A phenylalanine in a loop marks one edge of our site, which runs across several strands to a helix rich in arginine and lysine. The target is the UPF0125 protein QT397_22835, from Gammaproteobacteria.

Here is its sequence: MTEEKTISVEVVYALPHEQRLMRLLVSEGTTAREALIRSGIPKEYPEVDPDTAKMGIFAQVLGSKGLPPAESYVLQPGDRVEVYRPLIADPKEARKQRAEKAKRMAEKKKGAEGTSA

We start from this 72-residue helical minibinder: PSALYEKFEKEVYSVKDLRKFYKKNKKDFVKLAKENGKDWTEEDIKDLIEYFIDEYGGSIRTIQMYLFKALQ

Co-folded model of the target and the binder:
């Protein structure tokens, strides 16, 4: 009978059209970084480097606002380790990107209205 | 996870749900952002949500992840 206890956690890498989610049983004391390594996500997605990847727990970024970094954050049962891609998180930039997309769509529509030859 | 995050996860499964949920909970989103040092208006947050819908509309869970990361 083993006295070592395990906890259930998830590790997720979010792609634009799907999520790569892994459910793991890990020992108590396992860090978020260790769970990422054990998930196999870095082997499947080489752009994910366990030493530099930005990670969070339920959308709370590790290593910020009083939270330990991923290499020191000890997982709790039911935690979901999220691996982030570098994305826009600013409403001003979001508005700019949406306006640029709308301009490109208007130009594409205007060009399609003209003769193709 | 915040109370708003948990409510979102229980109620939102589609872009239609997301837009409805935001309309119902705008003030809670502004409050969460403000608690995290972000002085964003309802329109700011709406614009961010619509950007994520444009980019990630195929996965509500991806949108949830990045939206709440931005708010917190």
């Amino acid at each position: 009978m083993t006295e070592e206890k395990t906890i259930s956690v998830e590790v997720v890498y979010a792609l634009p059209h799907e999520q790569r989610l892994m459910r793991l049983l890990v020992s108590e004391g396992t860090t978020a970084r260790e769970a990422l390594i054990r998930s196999g996500i870095p082997k499947e997605y080489p752009e994910v480097d366990p030493d530099t990847a930005k990670m969070g727990i339920f959308a709370q970024v590790l290593g910020s606002k009083g939270l330990p970094p991923a290499e020191s954050y000890v997982l709790q049962p039911g935690d979901r380790v999220e691996v982030y891609r570098p994305l826009i998180a600013d409403p001003k930039e979001a508005r700019k990107q949406r306006a640029e997309k709308a301009k490109r769509m208007a130009e594409k529509k205007k060009g399609a209205e003209g003769t193709s030859a | 996870p915040s109370a708003l995050y948990e409510k979102f996860e229980k109620e939102v499964y589609s872009v239609k749900d997301l837009r409805k949920f935001y309309k119902k909970n705008k003030k809670d989103f502004v409050k969460l952002a403000k608690e995290n040092g972000k002085d964003w208006t309802e329109e700011d947050i709406k614009d961010l949500i619509e950007y994520f819908i444009d980019e990630y509309g195929g996965s509500i869970r991806t949108i949830q992840m990045y939206l709440f990361k931005a708010l917190q």

Every structure and binding effect you will meet is computed, and none is an experimental finding. Substitutions are always in the binder, each made on the best design so far, the incumbent.

## Design 1: Glu9, Asp44, Met65

Introduce isoleucine in place of Glu9, serine in place of Asp44 and phenylalanine in place of Met65, and what you get is a predicted decline in binding. Originally, the acids form salt bridges with target Arg80 and Arg95 respectively, and the methionine rests on target Ala14, Glu82 and Tyr84. Losing the bridges may hurt, but the variant cannot be placed reliably.

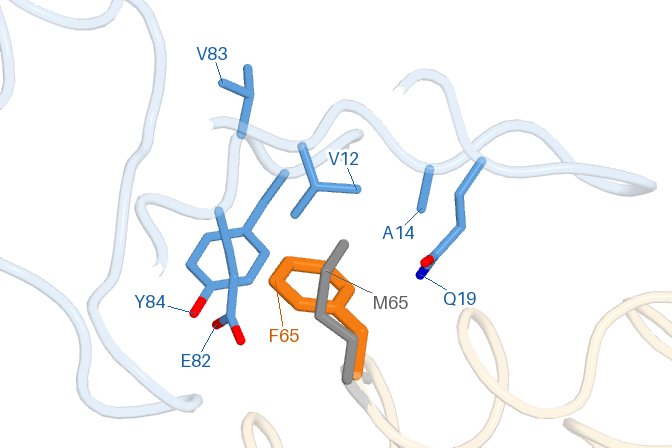
Phenylalanine (orange) in place of Met65 (gray), overlaid on the earlier pose, with target residues including Ala14, Glu82 and Tyr84 in blue. Dashes in these pictures mark polar contacts in a single prediction; a bond that most other predictions lack is treated as absent in the text.

## Design 2: Tyr56

Against the target, the variant with phenylalanine in place of Tyr56 is predicted to perform on par with the incumbent. Either ring lies against target Pro16 and Leu87, so the hydroxyl seems dispensable at this stage. We keep tyrosine.

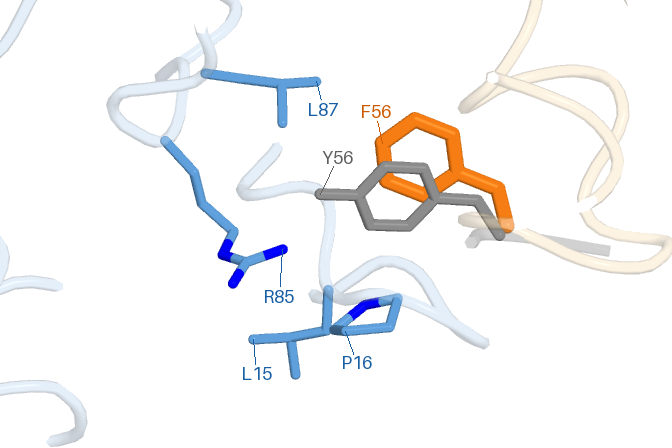
Phenylalanine in place of Tyr56, with target Pro16 and Leu87.

## Design 3: Lys38, Asp54, Glu55

The variant with aspartate in place of Lys38, glutamate in place of Asp54 and tryptophan in place of Glu55 shows poorer predicted binding. It removes a like charge near target Lys65, but also lengthens the acid paired with target Arg98 and adds a bulky ring. With no trustworthy pose, we cannot separate these effects.

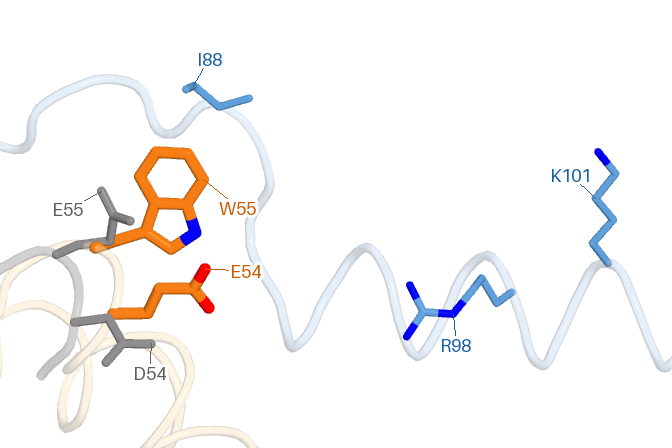
Glutamate in place of Asp54 and tryptophan in place of Glu55, with target Ile88, Arg98 and Lys101.

## Design 4: Arg61

With leucine in place of Arg61, the binder is expected to engage the target about as strongly as the incumbent does. Leucine still meets target Gln19 and adds packing against Arg80, but hydrogen bonds to target Gln19 and Leu15 disappear. The trade looks even, and arginine stays.

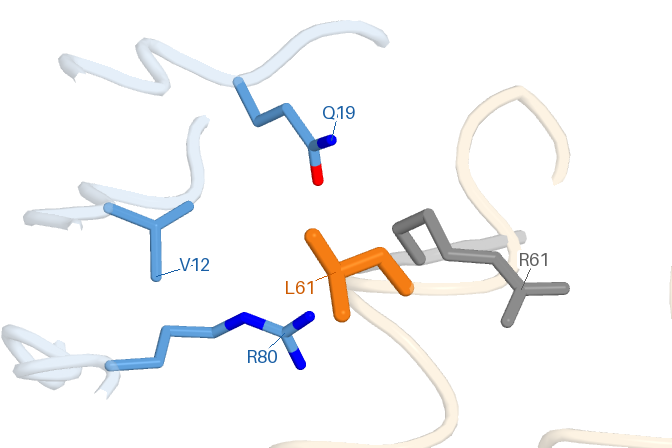
Leucine in place of Arg61, with target Val12, Gln19 and Arg80.

## Design 5: Thr62

Introduce glycine in place of Thr62 and you get a predicted improvement in binding. Threonine touches target Ala14 and hydrogen-bonds to the Leu15 backbone, whereas glycine only grazes the surface. However, binder Tyr56 now reaches target Leu15 and hydrogen-bonds to Arg85, while binder Ser59 bonds to target Gln19. Glycine usually costs a helix stability, but here the space may let its neighbours settle. We carry it forward.

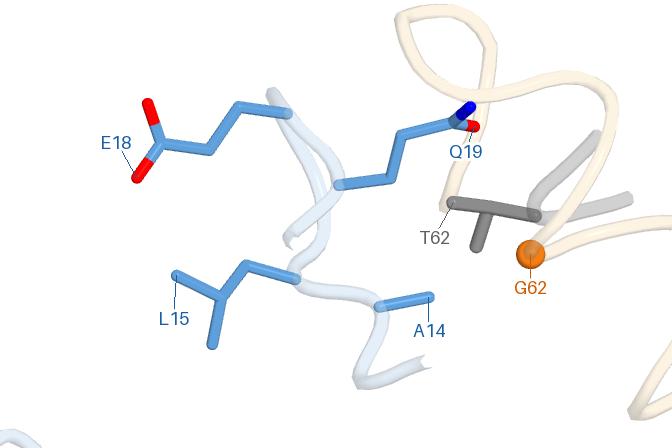
Glycine in place of Thr62, with target Ala14, Leu15 and Gln19.

## Design 6: Trp40, Asp54, Glu55

With tyrosine in place of Trp40, proline in place of Asp54 and glutamine in place of Glu55, the binder is predicted to perform far worse than the incumbent. Trp40 leans on target Pro91, and binder Asp54 pairs with target Arg98. Proline removes that charge and may disrupt the binder's third helix, though no dependable pose emerges to check this.

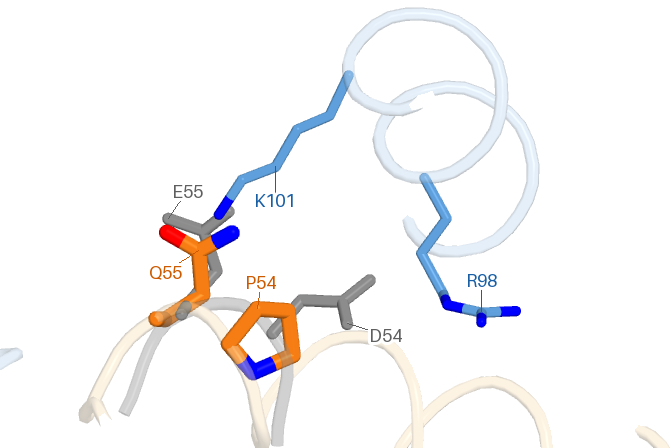
Proline in place of Asp54 and glutamine in place of Glu55, overlaid on the earlier pose, with target Arg98 and Lys101.

## Design 7: Glu9

The variant with threonine in place of Glu9 shows poorer computed binding. Glutamate forms a salt bridge with target Arg80, while the short, neutral threonine finds no lasting partner. Because this substitution comes alone, it is good evidence that the bridge matters.

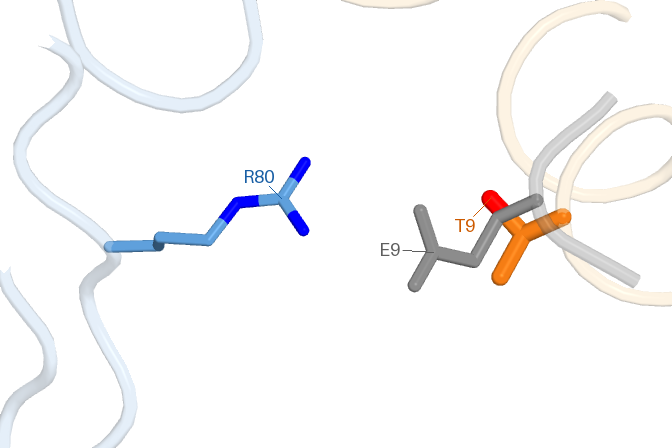
Threonine in place of Glu9, with target Arg80.

## Design 8: Phe68, Lys69

With methionine in place of Phe68 and alanine in place of Lys69, the binder is predicted to engage the target more strongly than the incumbent does. Lys69 sits against target Lys54, positive beside positive. Alanine probably relieves that repulsion while still touching target Tyr84, and binder Tyr5 gains contacts with target Arg80 and Glu82. Position 68 only brushes target Ala59 either way, though its contribution is not isolated. Both substitutions are kept.

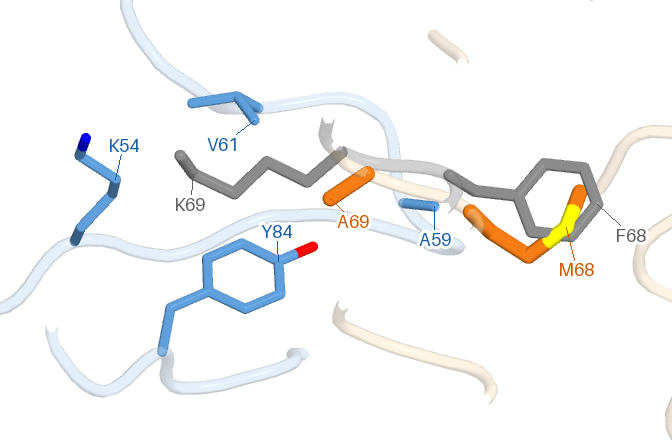
Methionine in place of Phe68 and alanine in place of Lys69, with target Lys54, Ala59 and Tyr84.

## Design 9: Trp40, Phe52, Arg61

Introduce phenylalanine in place of Trp40, tyrosine in place of Phe52 and leucine in place of Arg61, and modelled binding improves. The smaller ring still covers target Pro91, and the new hydroxyl hydrogen-bonds to the backbone of target Ile88. Leucine nestles against target Val12 and Gln19 and removes a positive charge near Arg80. Elsewhere, binder Glu55 gains a salt bridge with target Lys101. Leucine alone is neutral in the starting design, so credit stays with the group, and all three go forward.

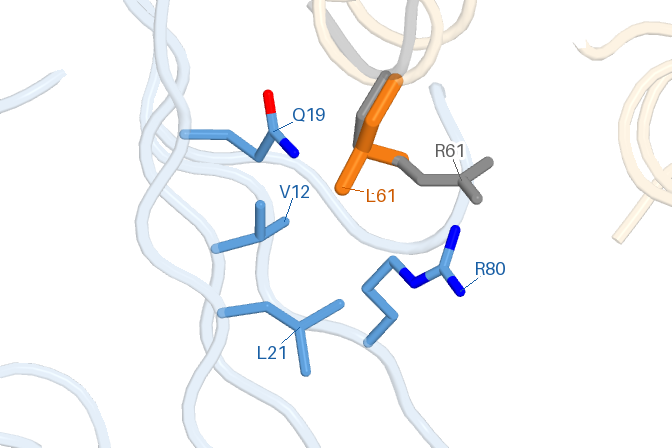
Leucine in place of Arg61, with target Val12, Gln19, Leu21 and Arg80.

## Design 10: Pro1, Leu32, Ile45

Against the target, the variant with methionine in place of Pro1, tyrosine in place of Leu32 and valine in place of Ile45 is expected to perform worse than the incumbent. Proline rests on target Phe58, our opening phenylalanine, which methionine merely skims. The other positions have little or no contact. Binder Tyr5 also loses target Glu82, suggesting that the first helix sits less well.

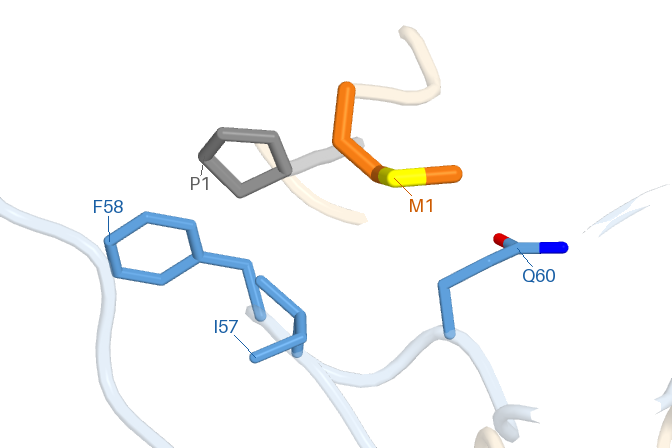
Methionine in place of Pro1, with target Ile57, Phe58 and Gln60.

## Design 11: Phe8, Leu32, Ile60

The variant with methionine in place of Phe8, tyrosine in place of Leu32 and leucine in place of Ile60 shows poorer predicted binding. None of the originals contacts the target steadily, and tyrosine only grazes target Lys65. Yet binder Tyr5 loses target Glu82, and binder Met65 loses target Val12, perhaps through altered packing within the binder.

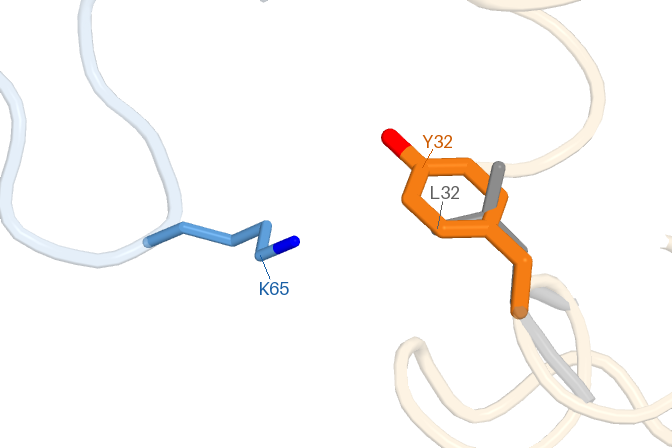
Tyrosine in place of Leu32, with target Lys65 and the old binder overlaid on the new pose.

## Design 12: Tyr5, Tyr51, Ala70

With aspartate in place of Tyr5, isoleucine in place of Tyr51 and methionine in place of Ala70, the binder is predicted to engage far less strongly than the incumbent does. Tyr5 spans target Phe58, Ala59, Arg80 and Glu82, while binder Tyr51 lies among target Ile88, Ala94, Gln97 and Arg98. Smaller side chains probably cannot replace those rings, and methionine may crowd target Ala89, but the variant's pose is uncertain.

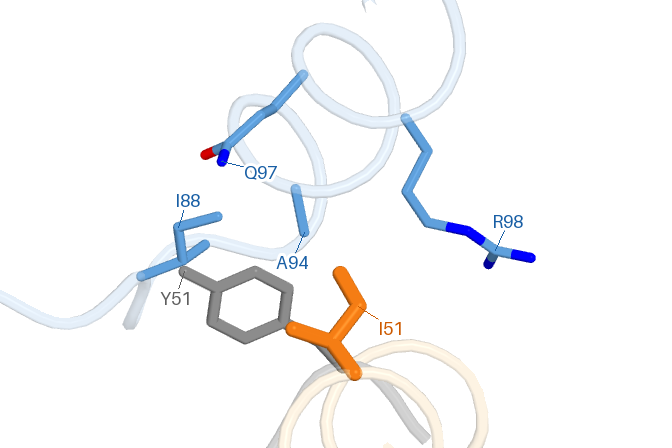
Isoleucine in place of Tyr51, with target Ile88, Ala94, Gln97 and Arg98.

## Design 13: Pro1, Lys20

Introduce methionine in place of Pro1 and arginine in place of Lys20, and you get a large predicted decline. Methionine keeps the contact with target Phe58, and position 20 has no steady partner either way. Binder Tyr5 loses target Glu82 and binder Ala69 loses target Leu87, which hardly explains so large a drop.

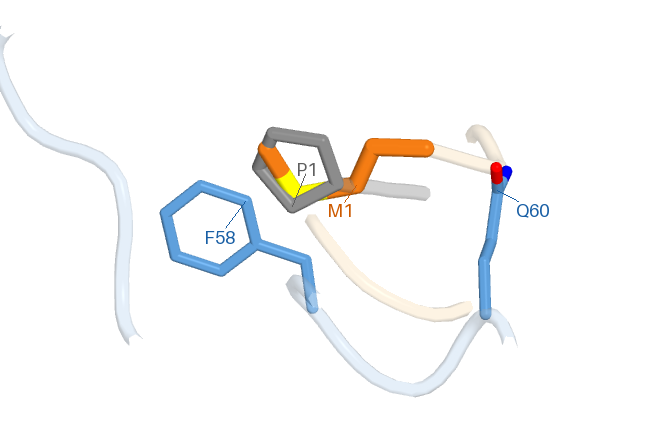
Methionine in place of Pro1, with target Phe58 and Gln60.

## Design 14: Pro1, Tyr22

The variant with methionine in place of Pro1 and phenylalanine in place of Tyr22 is computed to perform far worse than the incumbent. Target Phe58 stays covered and position 22 stays off the interface, but binder Tyr5 and Glu55 lose target Glu82 and Lys101 respectively. Suspicion falls on the recurring methionine, more flexible than proline, although it is never tested alone.

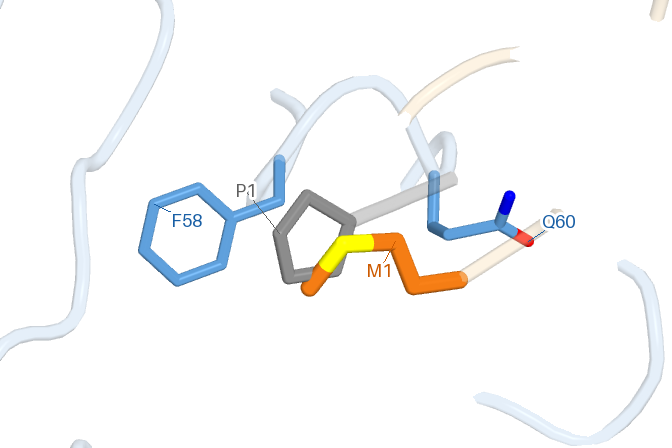
Methionine in place of Pro1, shown with target Phe58 and Gln60.

## Design 15: Phe40, Gly62, Ala69

The variant with asparagine in place of Phe40, isoleucine in place of Gly62 and valine in place of Ala69 shows much poorer modelled binding. Asparagine largely gives up the ring's contact with target Pro91. Isoleucine presses on target Ala14 and Gln19, and valine trades target Leu87 for Val61. Lost nonpolar cover and crowding by branched side chains could both contribute.

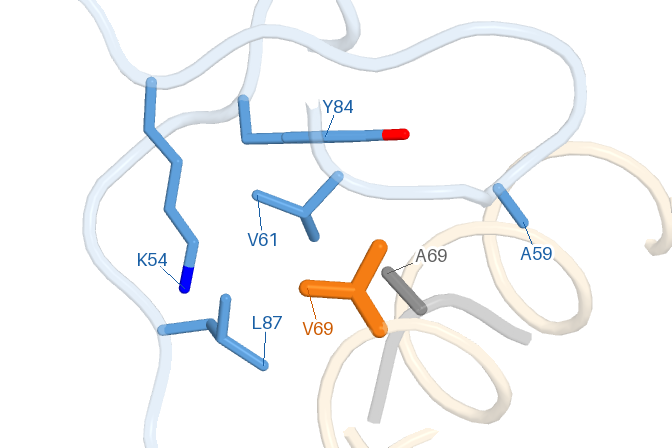
Valine in place of Ala69, with target Ala59, Val61, Tyr84 and Leu87.

## Design 16: Glu9, Ala70, Gln72

With tyrosine in place of Glu9, leucine in place of Ala70 and phenylalanine in place of Gln72, the binder is expected to engage far less strongly than the incumbent does. Leucine still meets target Ala89, but the salt bridge to target Arg80 and a backbone hydrogen bond with target Lys65 vanish. Binder Pro1 leaves target Phe58 and binder Tyr5 loses its hydrogen bonds, plausibly compounding the damage.

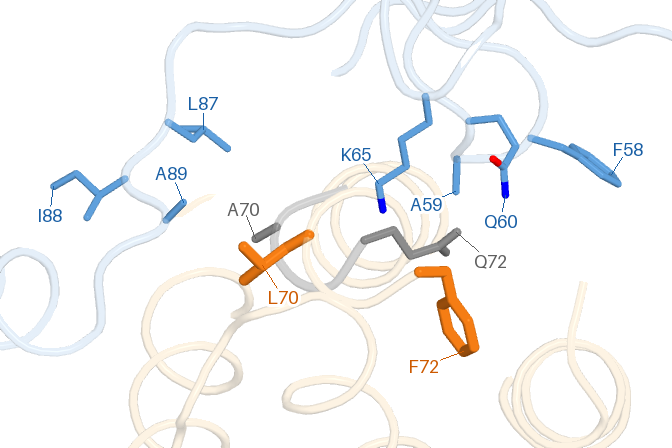
Leucine in place of Ala70 and phenylalanine in place of Gln72, with target Gln60, Lys65 and Ala89.

## What the target wants

The best binder is design 9, predicted to bind far better than the start: PSALYEKFEKEVYSVKDLRKFYKKNKKDFVKLAKENGKDFTEEDIKDLIEYYIDEYGGSILGIQMYLMAALQ

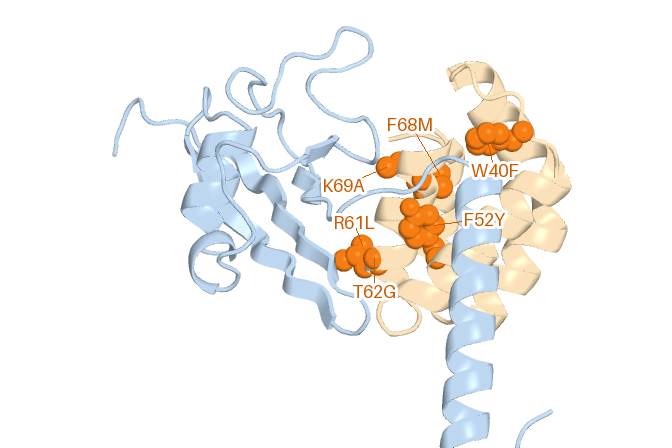
The final complex, with the target pale blue, the binder pale orange and side chains that differ from the start as orange spheres.

It carries the new residues Phe40, Tyr52, Leu61, Gly62, Met68 and Ala69, of which only glycine improves the prediction in a test of its own.

Around target Phe58, Arg80 and Glu82, the predictions favor a binder with proline at 1, tyrosine at 5 and glutamate at 9. Along target Ile88 to Lys101, they favor aromatic rings at binder positions 40, 51 and 52, with acids at 44, 47, 54 and 55 facing the positive helix. Over the target's strands, they favor packing from binder Leu61, Met65 and Tyr66, with very small residues at 62 and 69.

They argue against removing the acid opposite target Arg80. More tentatively, since these substitutions come in groups, they discourage a positive charge beside target Lys54 and, in the binder, methionine at 1, proline within the third helix and branched side chains at 62 and 69.